The surface we are looking at lies on a bacterial OsmC family peroxiredoxin. It is built mostly from two helical stretches, where lysines and arginines mingle with a few acidic and hydrophobic side chains, and an antibody Fv is modelled over it. All the structures and binding outcomes here come from computer prediction, and none from measurement.

The target sequence: MSVSAQIKWIDGFQFVGRVGDGPAIILDNPEGGSGPSPMQVVLMGIAGCSGMDVVSILKKKRSTFKGLKINITGDRKEDHPKGYTKIQMEFLVYGQGVKPSDVERAVELSVTKYCSAIGSIQAEVDYSYRILEE

The starting antibody: VH: QITLKESGPTLVKPTQTLTLTCTFSGFSLTTKYIGVSWIRQPPGKALEWLALIYWDDEKNNNPSLKSRLTVTKDTSKNQVVLTMTNMDPVDTATYYCARADFLYHLDYWGQGTLVTVSS VL: DIQMTQSPSSLSTSVGDRVTITCRASQGIHIFVAWYQQKPGKAPKLLIYMASFLQSGVASRFSGSGSGTDFTFTISSLQPEDVATYFCQQQWDLPSTFGQGTKLEIK

Predicted complex (target, then binder):
Amino acid sequence: MSVSAQIKWIDGFQFVGRVGDGPAIILDNPEGGSGPSPMQVVLMGIAGCSGMDVVSILKKKRSTFKGLKINITGDRKEDHPKGYTKIQMEFLVYGQGVKPSDVERAVELSVTKYCSAIGSIQAEVDYSYRILEE
Amino acid sequence: QITLKESGPTLVKPTQTLTLTCTFSGFSLTTKYIGVSWIRQPPGKALEWLALIYWDDEKNNNPSLKSRLTVTKDTSKNQVVLTMTNMDPVDTATYYCARADFLYHLDYWGQGTLVTVSS
Amino acid sequence: DIQMTQSPSSLSTSVGDRVTITCRASQGIHIFVAWYQQKPGKAPKLLIYMASFLQSGVASRFSGSGSGTDFTFTISSLQPEDVATYFCQQQWDLPSTFGQGTKLEIK
């Protein structure tokens, strides 16, 4: 199955993207400031894709987690194309009584096997997790 | 290489307790994220999941049978034991044990043992 | 409990034909579906897991697809040894539940 999207130039370096008639997202450069850069959207796509895997696996394992945040950073090449060489993800899982082995395995399975976004890039991806009780 | 085998009585009278042993080789419950599940299949009917026990002694029983089922393991003997109380003729089925992974995939199954419940 | 409704209940077709079997879940189960083959008098054999992943040692003519509530299992070119009953299983929620099966025969 194919997936499609549209992106439309507006002015300067501002672009508006949509899937079908759905809600828009805005891309820009730092000077324009109306939205994240394209390379930051790549990071958000990676973290979002992996986050959805982790949420679904933890729900399946009947985890008591109540929240998830993912910090993501990427190192870029110095010369064009300045693609990511290394990406680091930190999964912050919130909840009382969250079983560490479930989080450990869920994150491992997503990053190393199931995450389609990670499977679509060449960067080395590393990960860690923390469990926070609030 | 990986094998599982069910053993125990093949005929049980109503109200008696069934005890089945799954003996396996080619893997161990000292390995993280691995478990053993019990499944049954009444003659000509769909498979029914019964119970699951993991390497860390996490256990899950089918809620419709929860009060009747006990699952335990002996890691050193590579054995998992299912106990099912108050047997009834409707519990007549082939009983299987299977290896389960972290996501509940049942990738290797025993040959099964037919248990008939009859007076 | 999540019900898995399998269709058709039986199917008779020719060697070399494409076979399609479907399962519908009574609620969303993401991609947590497995497909099994069971020959008469034998235990089930896992073919497909996570809706579309082929189990090691399973022939490439078997495939699966779908997400949410609608799932499809396909044999691209039926072989004589594929005569069996095929079951889907949801693994999203406990108790894990199975479809009633599809009996596949050769004409």
């Amino acid at each position: 199955m194919s997936v499609s999207a549209q992106i439309k130039w507006i002015d300067g370096f501002q672009f508006v993207g949509r899937v079908g008639d759905g809600p828009a997202i805005i891309l820009d450069n730092p000077e324009g400031g109306s939205g994240p850069s394209p390379m930051q959207v790549v990071l958000m796509g990676i973290a979002g894709c992996s986050g959805m895997d982790v949420v679904s696996i933890l729900k399946k394992k009947r985890s008591t987690f109540k929240g998830l945040k993912i910090n993501i950073t990427g190192d870029r090449k110095e010369d064009h194309p300045k693609g990511y060489t290394k990406i680091q993800m930190e999964f912050l899982v919130y909840g009382q009584g969250v079983k560490p082995s479930d989080v450990e395995r869920a994150v491992e399975l997503s990053v190393t096997k199931y995450c389609s976004a990670i499977g679509s890039i060449q960067a080395e991806v590393d990960y860690s997790y923390r469990i926070l009780e609030e | 290489q990986i094998t599982l085998k069910e053993s125990g009585p093949t005929l049980v009278k109503p109200t008696q307790t069934l005890t089945l042993t799954c003996t396996f080789s080619g893997f161990s419950l000292t390995t993280k994220y691995i478990g053993v599940s019990w499944i049954r299949q009444p003659p000509g009917k769909a498979l029914e999941w019964l119970a699951l026990i993991y390497w860390d002694d996490e256990k899950n029983n089918n809620p419709s049978l929860k009060s009747r089922l006990t699952v335990t393991k002996d890691t050193s003997k590579n054995q998992v034991v299912l106990t099912m109380t108050n047997m009834d003729p409707v519990d007549t089925a082939t009983y299987y044990c299977a290896r389960a992974d972290f996501l509940y995939h049942l990738d290797y199954w025993g040959q099964g043992t037919l248990v008939t419940v009859s007076s | 409990d999540i019900q898995m409704t399998q269709s058709p209940s039986s199917l008779s077709t020719s060697v070399g034909d494409r076979v399609t079997i479907t399962c519908r879940a009574s609620q969303g189960i993401h991609i947590f579906v497995a497909w099994y083959q069971q020959k008469p008098g034998k235990a089930p054999k896992l073919l497909i897991y996570m809706a579309s992943f082929l189990q090691s040692g399973v022939a490439s003519r078997f495939s699966g697809s779908g997400s949410g509530t609608d799932f499809t299992f396909t044999i691209s070119s039926l072989q004589p040894e594929d005569v069996a009953t095929y079951f889907c299983q949801q693994q999203w929620d406990l108790p894990s539940t199975f479809g009633q099966g599809t009996k596949l025969e050769i004409k």

Numbering runs sequentially along each chain and follows no antibody scheme. Antibody residues carry VH or VL, and residues without a chain label belong to the target. We compare each candidate with the baseline, the best design up to that point.

## Candidate 1: VH 32

We begin in CDR-H1 with VH lysine 32 to histidine, which ranks worse. The lysine forms a salt bridge with Glu104, whereas the variant cannot be placed reliably on the target. Histidine is shorter and mostly uncharged, so it probably cannot sustain that pairing.

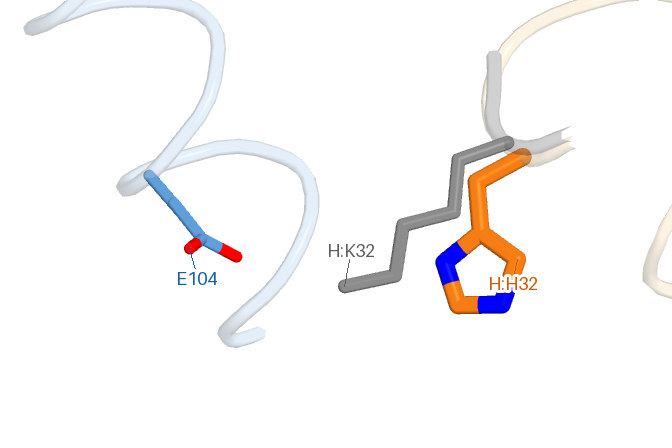
VH lysine 32 to histidine beside Glu104, with the old side chain gray, the new one orange and the target blue. Throughout, dashed lines are the polar contacts of just the one model drawn; only those that persist from model to model count as bonds in the text.

## Candidate 2: VH 33, VL 31 and VL 92

Next come VH tyrosine 33 to lysine, VL isoleucine 31 to phenylalanine and VL tryptophan 92 to aspartate. Predicted binding is far weaker. In the baseline, VH Tyr33 rests against Ser101 and Arg105 and hydrogen-bonds to Glu104, VL Trp92 covers Ser56, Lys59 and Lys60, and VL Ile31 has no consistent partner. Losing two aromatic contacts is a plausible cause, but no trustworthy complex emerges and we cannot single out one substitution.

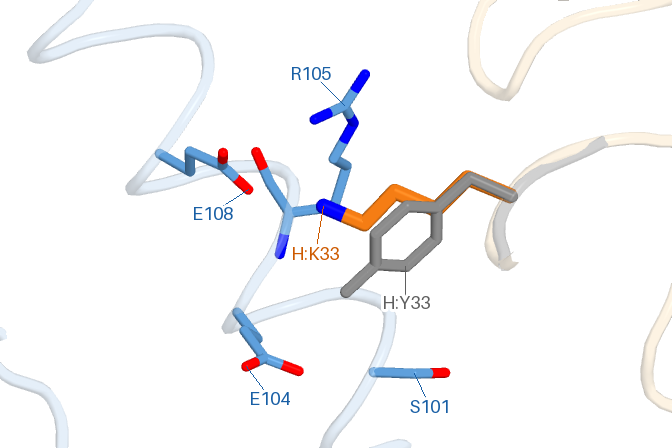
VH tyrosine 33 to lysine, overlaid on the earlier design's pose near Ser101, Glu104 and Arg105.

## Candidate 3: VL 50

In CDR-L2, VL methionine 50 to glutamate is computed to be strongly unfavorable. The methionine lies against Tyr114. The variant's placement is uncertain, but a charged group likely suits that ring less well than a flexible, nonpolar side chain.

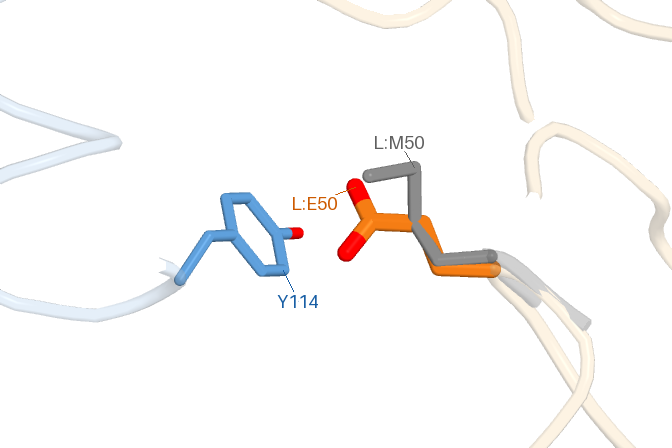
VL methionine 50 to glutamate, overlaid on the earlier design's pose beside Tyr114.

## Candidate 4: VL 53

In the same loop, VL phenylalanine 53 to tyrosine is predicted to be tolerated, ranking about level, and the baseline stays. Phenylalanine contacts Lys113 and Tyr114, while tyrosine keeps only the Tyr114 contact. Retaining the ring appears sufficient, and the hydroxyl brings no evident benefit.

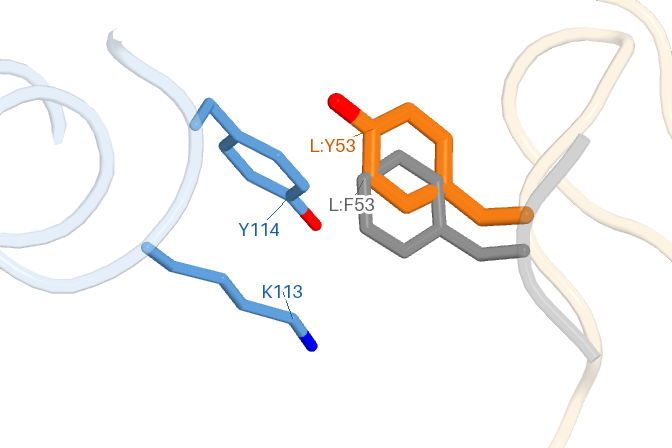
VL phenylalanine 53 to tyrosine, with Lys113 and Tyr114.

## Candidate 5: VH 105

Moving to CDR-H3, VH histidine 105 to valine ranks better and enters the baseline. The histidine only grazes Tyr114, and valine has no lasting target contact. Elsewhere, packing is lost between VH Leu103 and Lys60, VL Phe32 and Ser56, and VL Trp92 and Lys59. The contacts do not explain this gain.

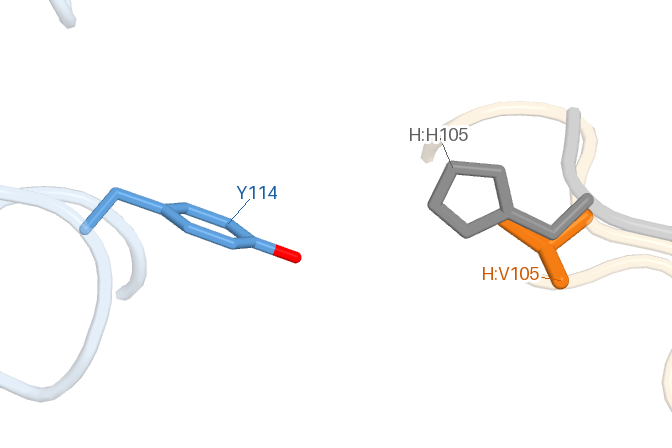
VH histidine 105 to valine, near Tyr114.

## Candidate 6: VH 102

Also in CDR-H3, VH phenylalanine 102 to glycine is predicted to diminish binding sharply. The phenylalanine spans both helical stretches, touching Ile57, Lys61, Asp102, Arg105 and Leu109, with a backbone hydrogen bond to Lys61. With glycine, the model finds no convincing arrangement. Removing the ring presumably leaves a gap and may loosen the loop.

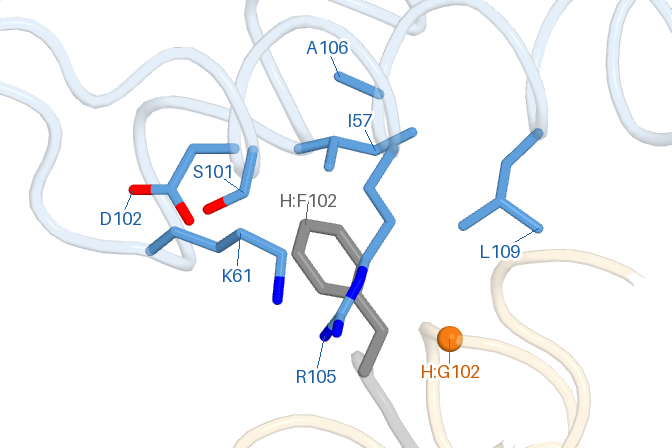
VH phenylalanine 102 to glycine, among Ile57, Lys61, Asp102, Arg105 and Leu109.

## Candidate 7: VL 53

With VL phenylalanine 53 to leucine, the design ranks far worse. The ring that meets Lys113 and Tyr114 is gone, and the binding geometry becomes uncertain. Since tyrosine is tolerated here, the position seems to need a flat aromatic face, which branched leucine cannot supply.

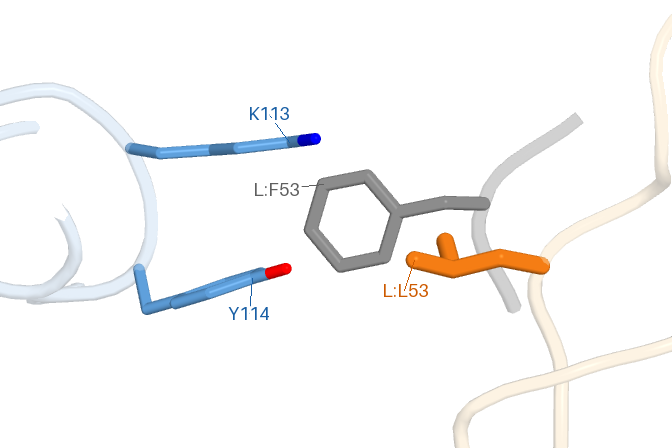
VL phenylalanine 53 to leucine, with Lys113 and Tyr114.

## Candidate 8: VH 104

Back in CDR-H3, VH tyrosine 104 to aspartate is predicted to boost binding greatly, and we carry it forward. Tyrosine leans on Lys60 and hydrogen-bonds to its backbone. Aspartate still lies against that lysine but now forms a salt bridge, a likely advantage on such a basic patch.

The neighbors adjust too. VL Phe32 gains packing with Ser56 and Ile57, as does VL Leu94 with Arg62. Meanwhile, VH Leu103 loses its backbone hydrogen bond to Lys60, and VL Asp93 its salt bridge to Arg62.

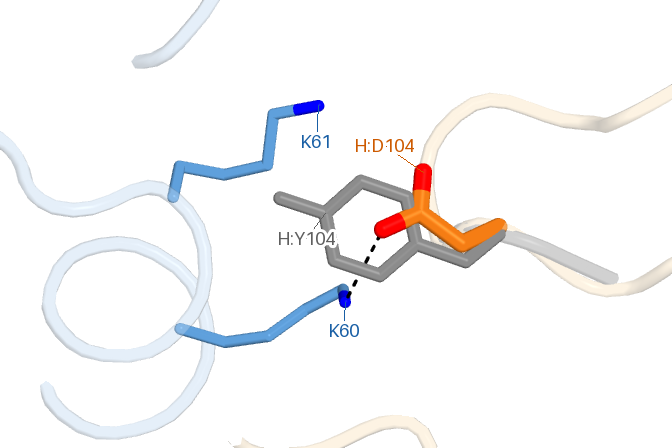
VH tyrosine 104 to aspartate, with Lys60 and Lys61.

## Candidate 9: VL 50

On this baseline, we revisit VL methionine 50 to glutamate. Predicted binding is weaker, so methionine stays. This time we can see glutamate hydrogen-bonding to Tyr114 where methionine packs against it. The polar bond apparently does not repay the lost packing and the cost of drawing a charge out of water.

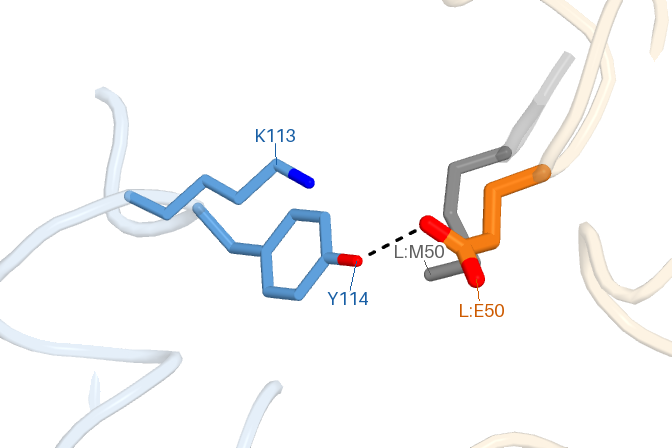
VL methionine 50 to glutamate, with Lys113 and Tyr114.

## Candidate 10: VL 30, VL 31 and VL 91

Now take VL histidine 30 to glutamate and VL isoleucine 31 to tryptophan in CDR-L1, with VL glutamine 91 to threonine in CDR-L3. The combination is computed to be favorable, and all three join the baseline. Glutamate hydrogen-bonds to Ser56, which histidine merely brushes. Tryptophan reaches Tyr114, where isoleucine has no regular contact, and threonine preserves the backbone hydrogen bond to Lys60. The two added contacts may both help, but the credit belongs to the set.

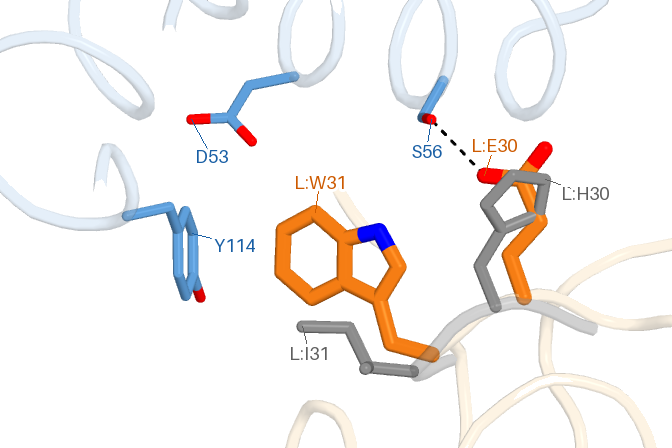
VL isoleucine 31 to tryptophan and VL histidine 30 to glutamate, with Asp53, Ser56 and Tyr114.

## Candidate 11: VH 32, VH 104 and VL 92

Together, VH lysine 32 to arginine, VH aspartate 104 to threonine and VL tryptophan 92 to asparagine are predicted to be severely damaging. The outgoing residues supply, respectively, the Glu104 salt bridge, the Lys60 salt bridge and packing along Lys59 and Lys60. Arginine keeps its predecessor's charge, but threonine is neutral and asparagine offers little nonpolar surface. Either loss could matter, though we have no dependable structure and cannot separate their effects.

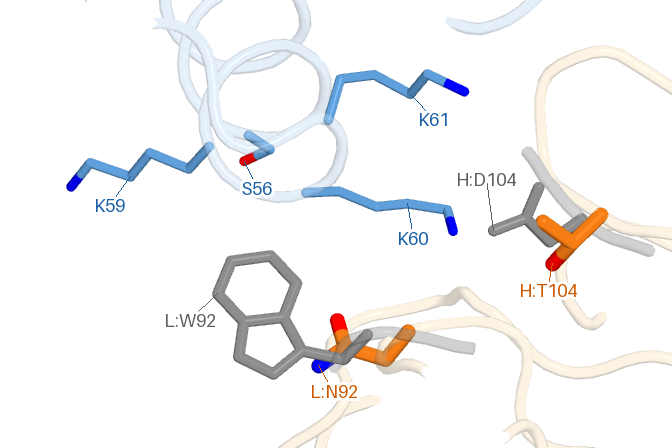
VL tryptophan 92 to asparagine and VH aspartate 104 to threonine, with Ser56, Lys59, Lys60 and Lys61.

## Candidate 12: VH 103

In CDR-H3, VH leucine 103 to glutamine ranks worse. Leucine nestles against Ile57 and Leu109, while glutamine instead touches and hydrogen-bonds to Tyr114. Packing also disappears between VH Asp104 and Lys60, and between VL Tyr49 and Lys113. The target's two aliphatic side chains seem to prefer a hydrophobic partner.

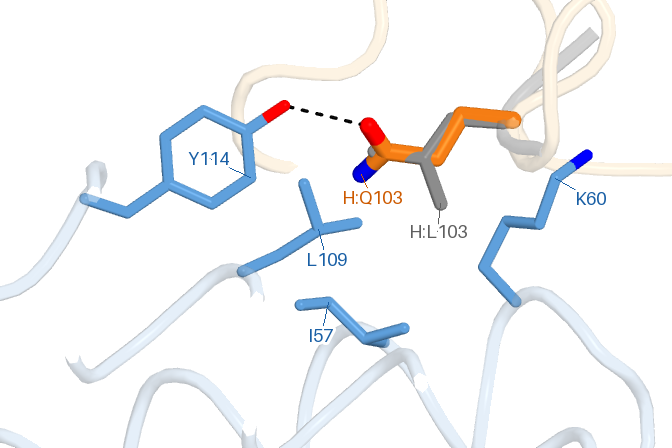
VH leucine 103 to glutamine, with Ile57, Lys60, Leu109 and Tyr114.

## Candidate 13: VL 92

Taken alone, VL tryptophan 92 to aspartate in CDR-L3 is predicted to diminish binding. Tryptophan lies along Lys59 and Lys60, whereas aspartate hardly reaches Lys60 and Arg62. VH Tyr54 gains a hydrogen bond to Lys61 and VH Leu103 regains its Lys60 contacts, but VH Asp104 loses its packing there. Lysines have long hydrocarbon stems, and at this position covering them appears more useful than offering an opposite charge.

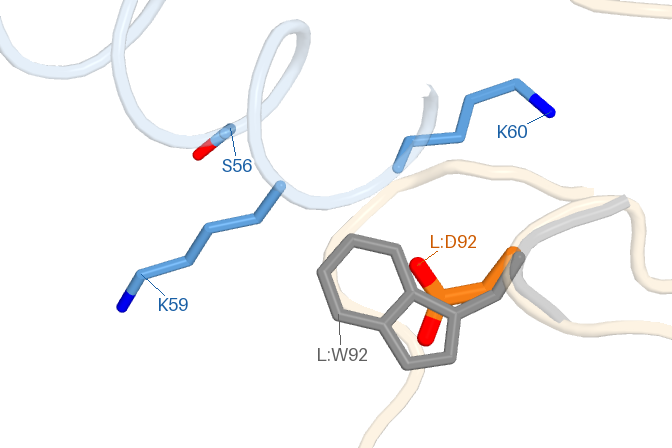
VL tryptophan 92 to aspartate, with Ser56, Lys59 and Lys60.

## Candidate 14: VH 54

In CDR-H2, VH tyrosine 54 to glutamate leaves predicted binding essentially unchanged and is not kept. A glancing contact with Lys61 becomes a salt bridge, while VL Leu94 loses its packing with Arg62. These changes may cancel, or the new bridge may simply be worth little in competition with water.

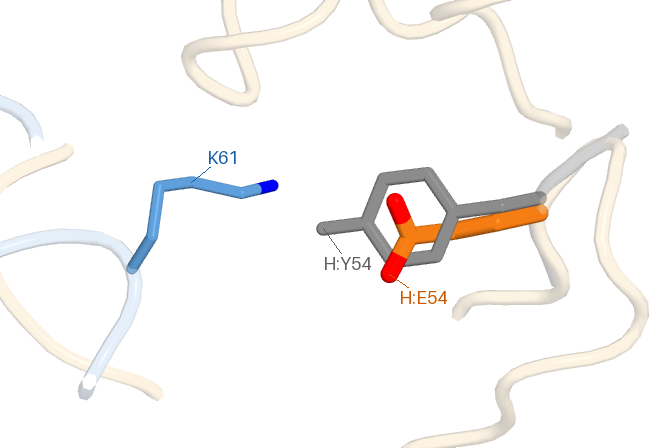
VH tyrosine 54 to glutamate, beside Lys61.

## Candidate 15: VH 33, VL 30 and VL 31

Here we combine VH tyrosine 33 to valine, VL glutamate 30 to arginine and VL tryptophan 31 to glutamine. The result ranks far worse. Valine gives up Glu104 and Arg105 and only skims Ser101. Arginine keeps the Ser56 hydrogen bond and adds packing there, but brings positive charge near Lys59. Glutamine loses the Tyr114 contact.

Although VH Phe102 picks up Ile57, VH Lys32 loses its Glu104 bridge and VL Leu94 its Arg62 packing. Several of these changes could contribute to the drop.

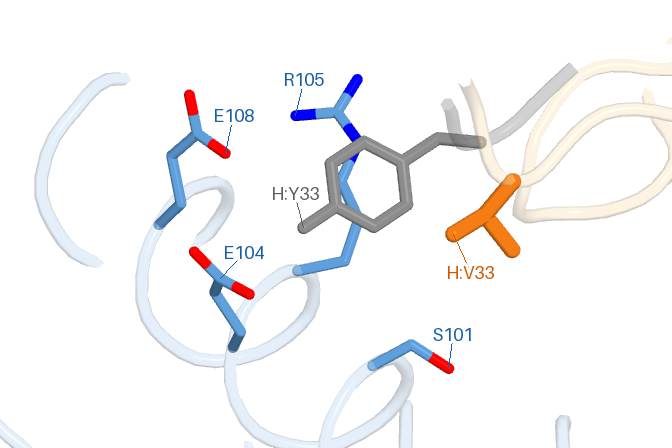
VH tyrosine 33 to valine, with Ser101, Glu104, Arg105 and Glu108.

## Candidate 16: VH 33

By itself, VH tyrosine 33 to aspartate in CDR-H1 is computed to be unfavorable. Aspartate still touches Arg105 but loses Ser101 and the Glu104 hydrogen bond, while VH Phe102 gains contact with Ile57. Tyrosine probably fits because it offers both a broad ring and a hydrogen-bond donor, and aspartate has neither.

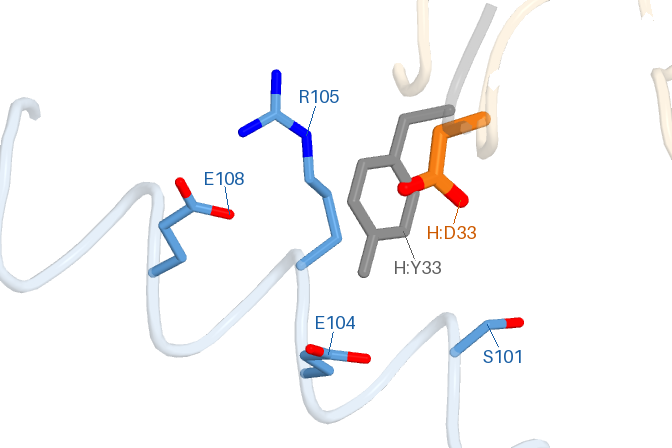
VH tyrosine 33 to aspartate, with Ser101, Glu104, Arg105 and Glu108.

## The resulting design and the target's preferences

Candidate 10 is the overall best and ranks far better than the start, with a confidently predicted interface. It carries VH tyrosine 104 to aspartate, VH histidine 105 to valine, VL histidine 30 to glutamate, VL isoleucine 31 to tryptophan and VL glutamine 91 to threonine.

Its sequence: VH: QITLKESGPTLVKPTQTLTLTCTFSGFSLTTKYIGVSWIRQPPGKALEWLALIYWDDEKNNNPSLKSRLTVTKDTSKNQVVLTMTNMDPVDTATYYCARADFLDVLDYWGQGTLVTVSS VL: DIQMTQSPSSLSTSVGDRVTITCRASQGIEWFVAWYQQKPGKAPKLLIYMASFLQSGVASRFSGSGSGTDFTFTISSLQPEDVATYFCQQTWDLPSTFGQGTKLEIK

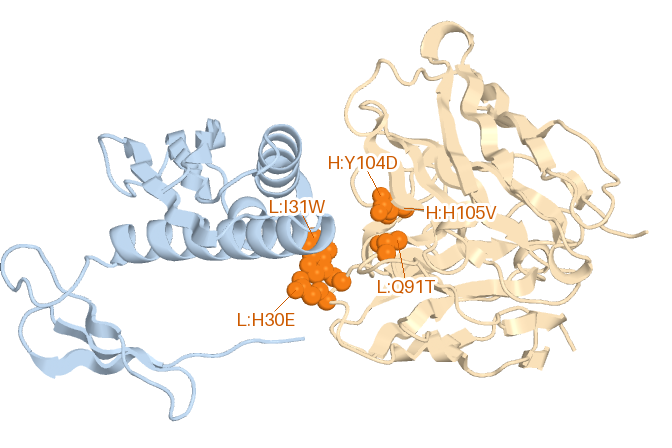
The whole final complex, with the target pale blue, the antibody pale orange and the side chains that differ from the start as orange spheres.

So what does this surface want? In CDR-H3, the predictions favor phenylalanine at VH 102 spanning the helices, leucine at VH 103 against Ile57 and Leu109, and aspartate at VH 104 paired with Lys60. Valine is preferred to histidine at VH 105, for reasons that remain unclear.

Around that center, they favor nonpolar cover for Tyr114 from methionine at VL 50 and an aromatic ring at VL 53, along with tryptophan at VL 92 over Lys59 and Lys60. Lysine at VH 32 and tyrosine at VH 33 suit Glu104 and its neighbors. VL Glu30, VL Trp31 and VL Thr91 are supported only as a group.

The predictions argue against removing the well-packed rings or making the hydrophobic contacts polar. They also discourage adding acids simply because the target is rich in lysine. Negative charge is favored where it forms a salt bridge and preserves packing, as at VH 104, but it brings no gain at VH 54 and is predicted to be damaging at VH 33, VL 50 and VL 92.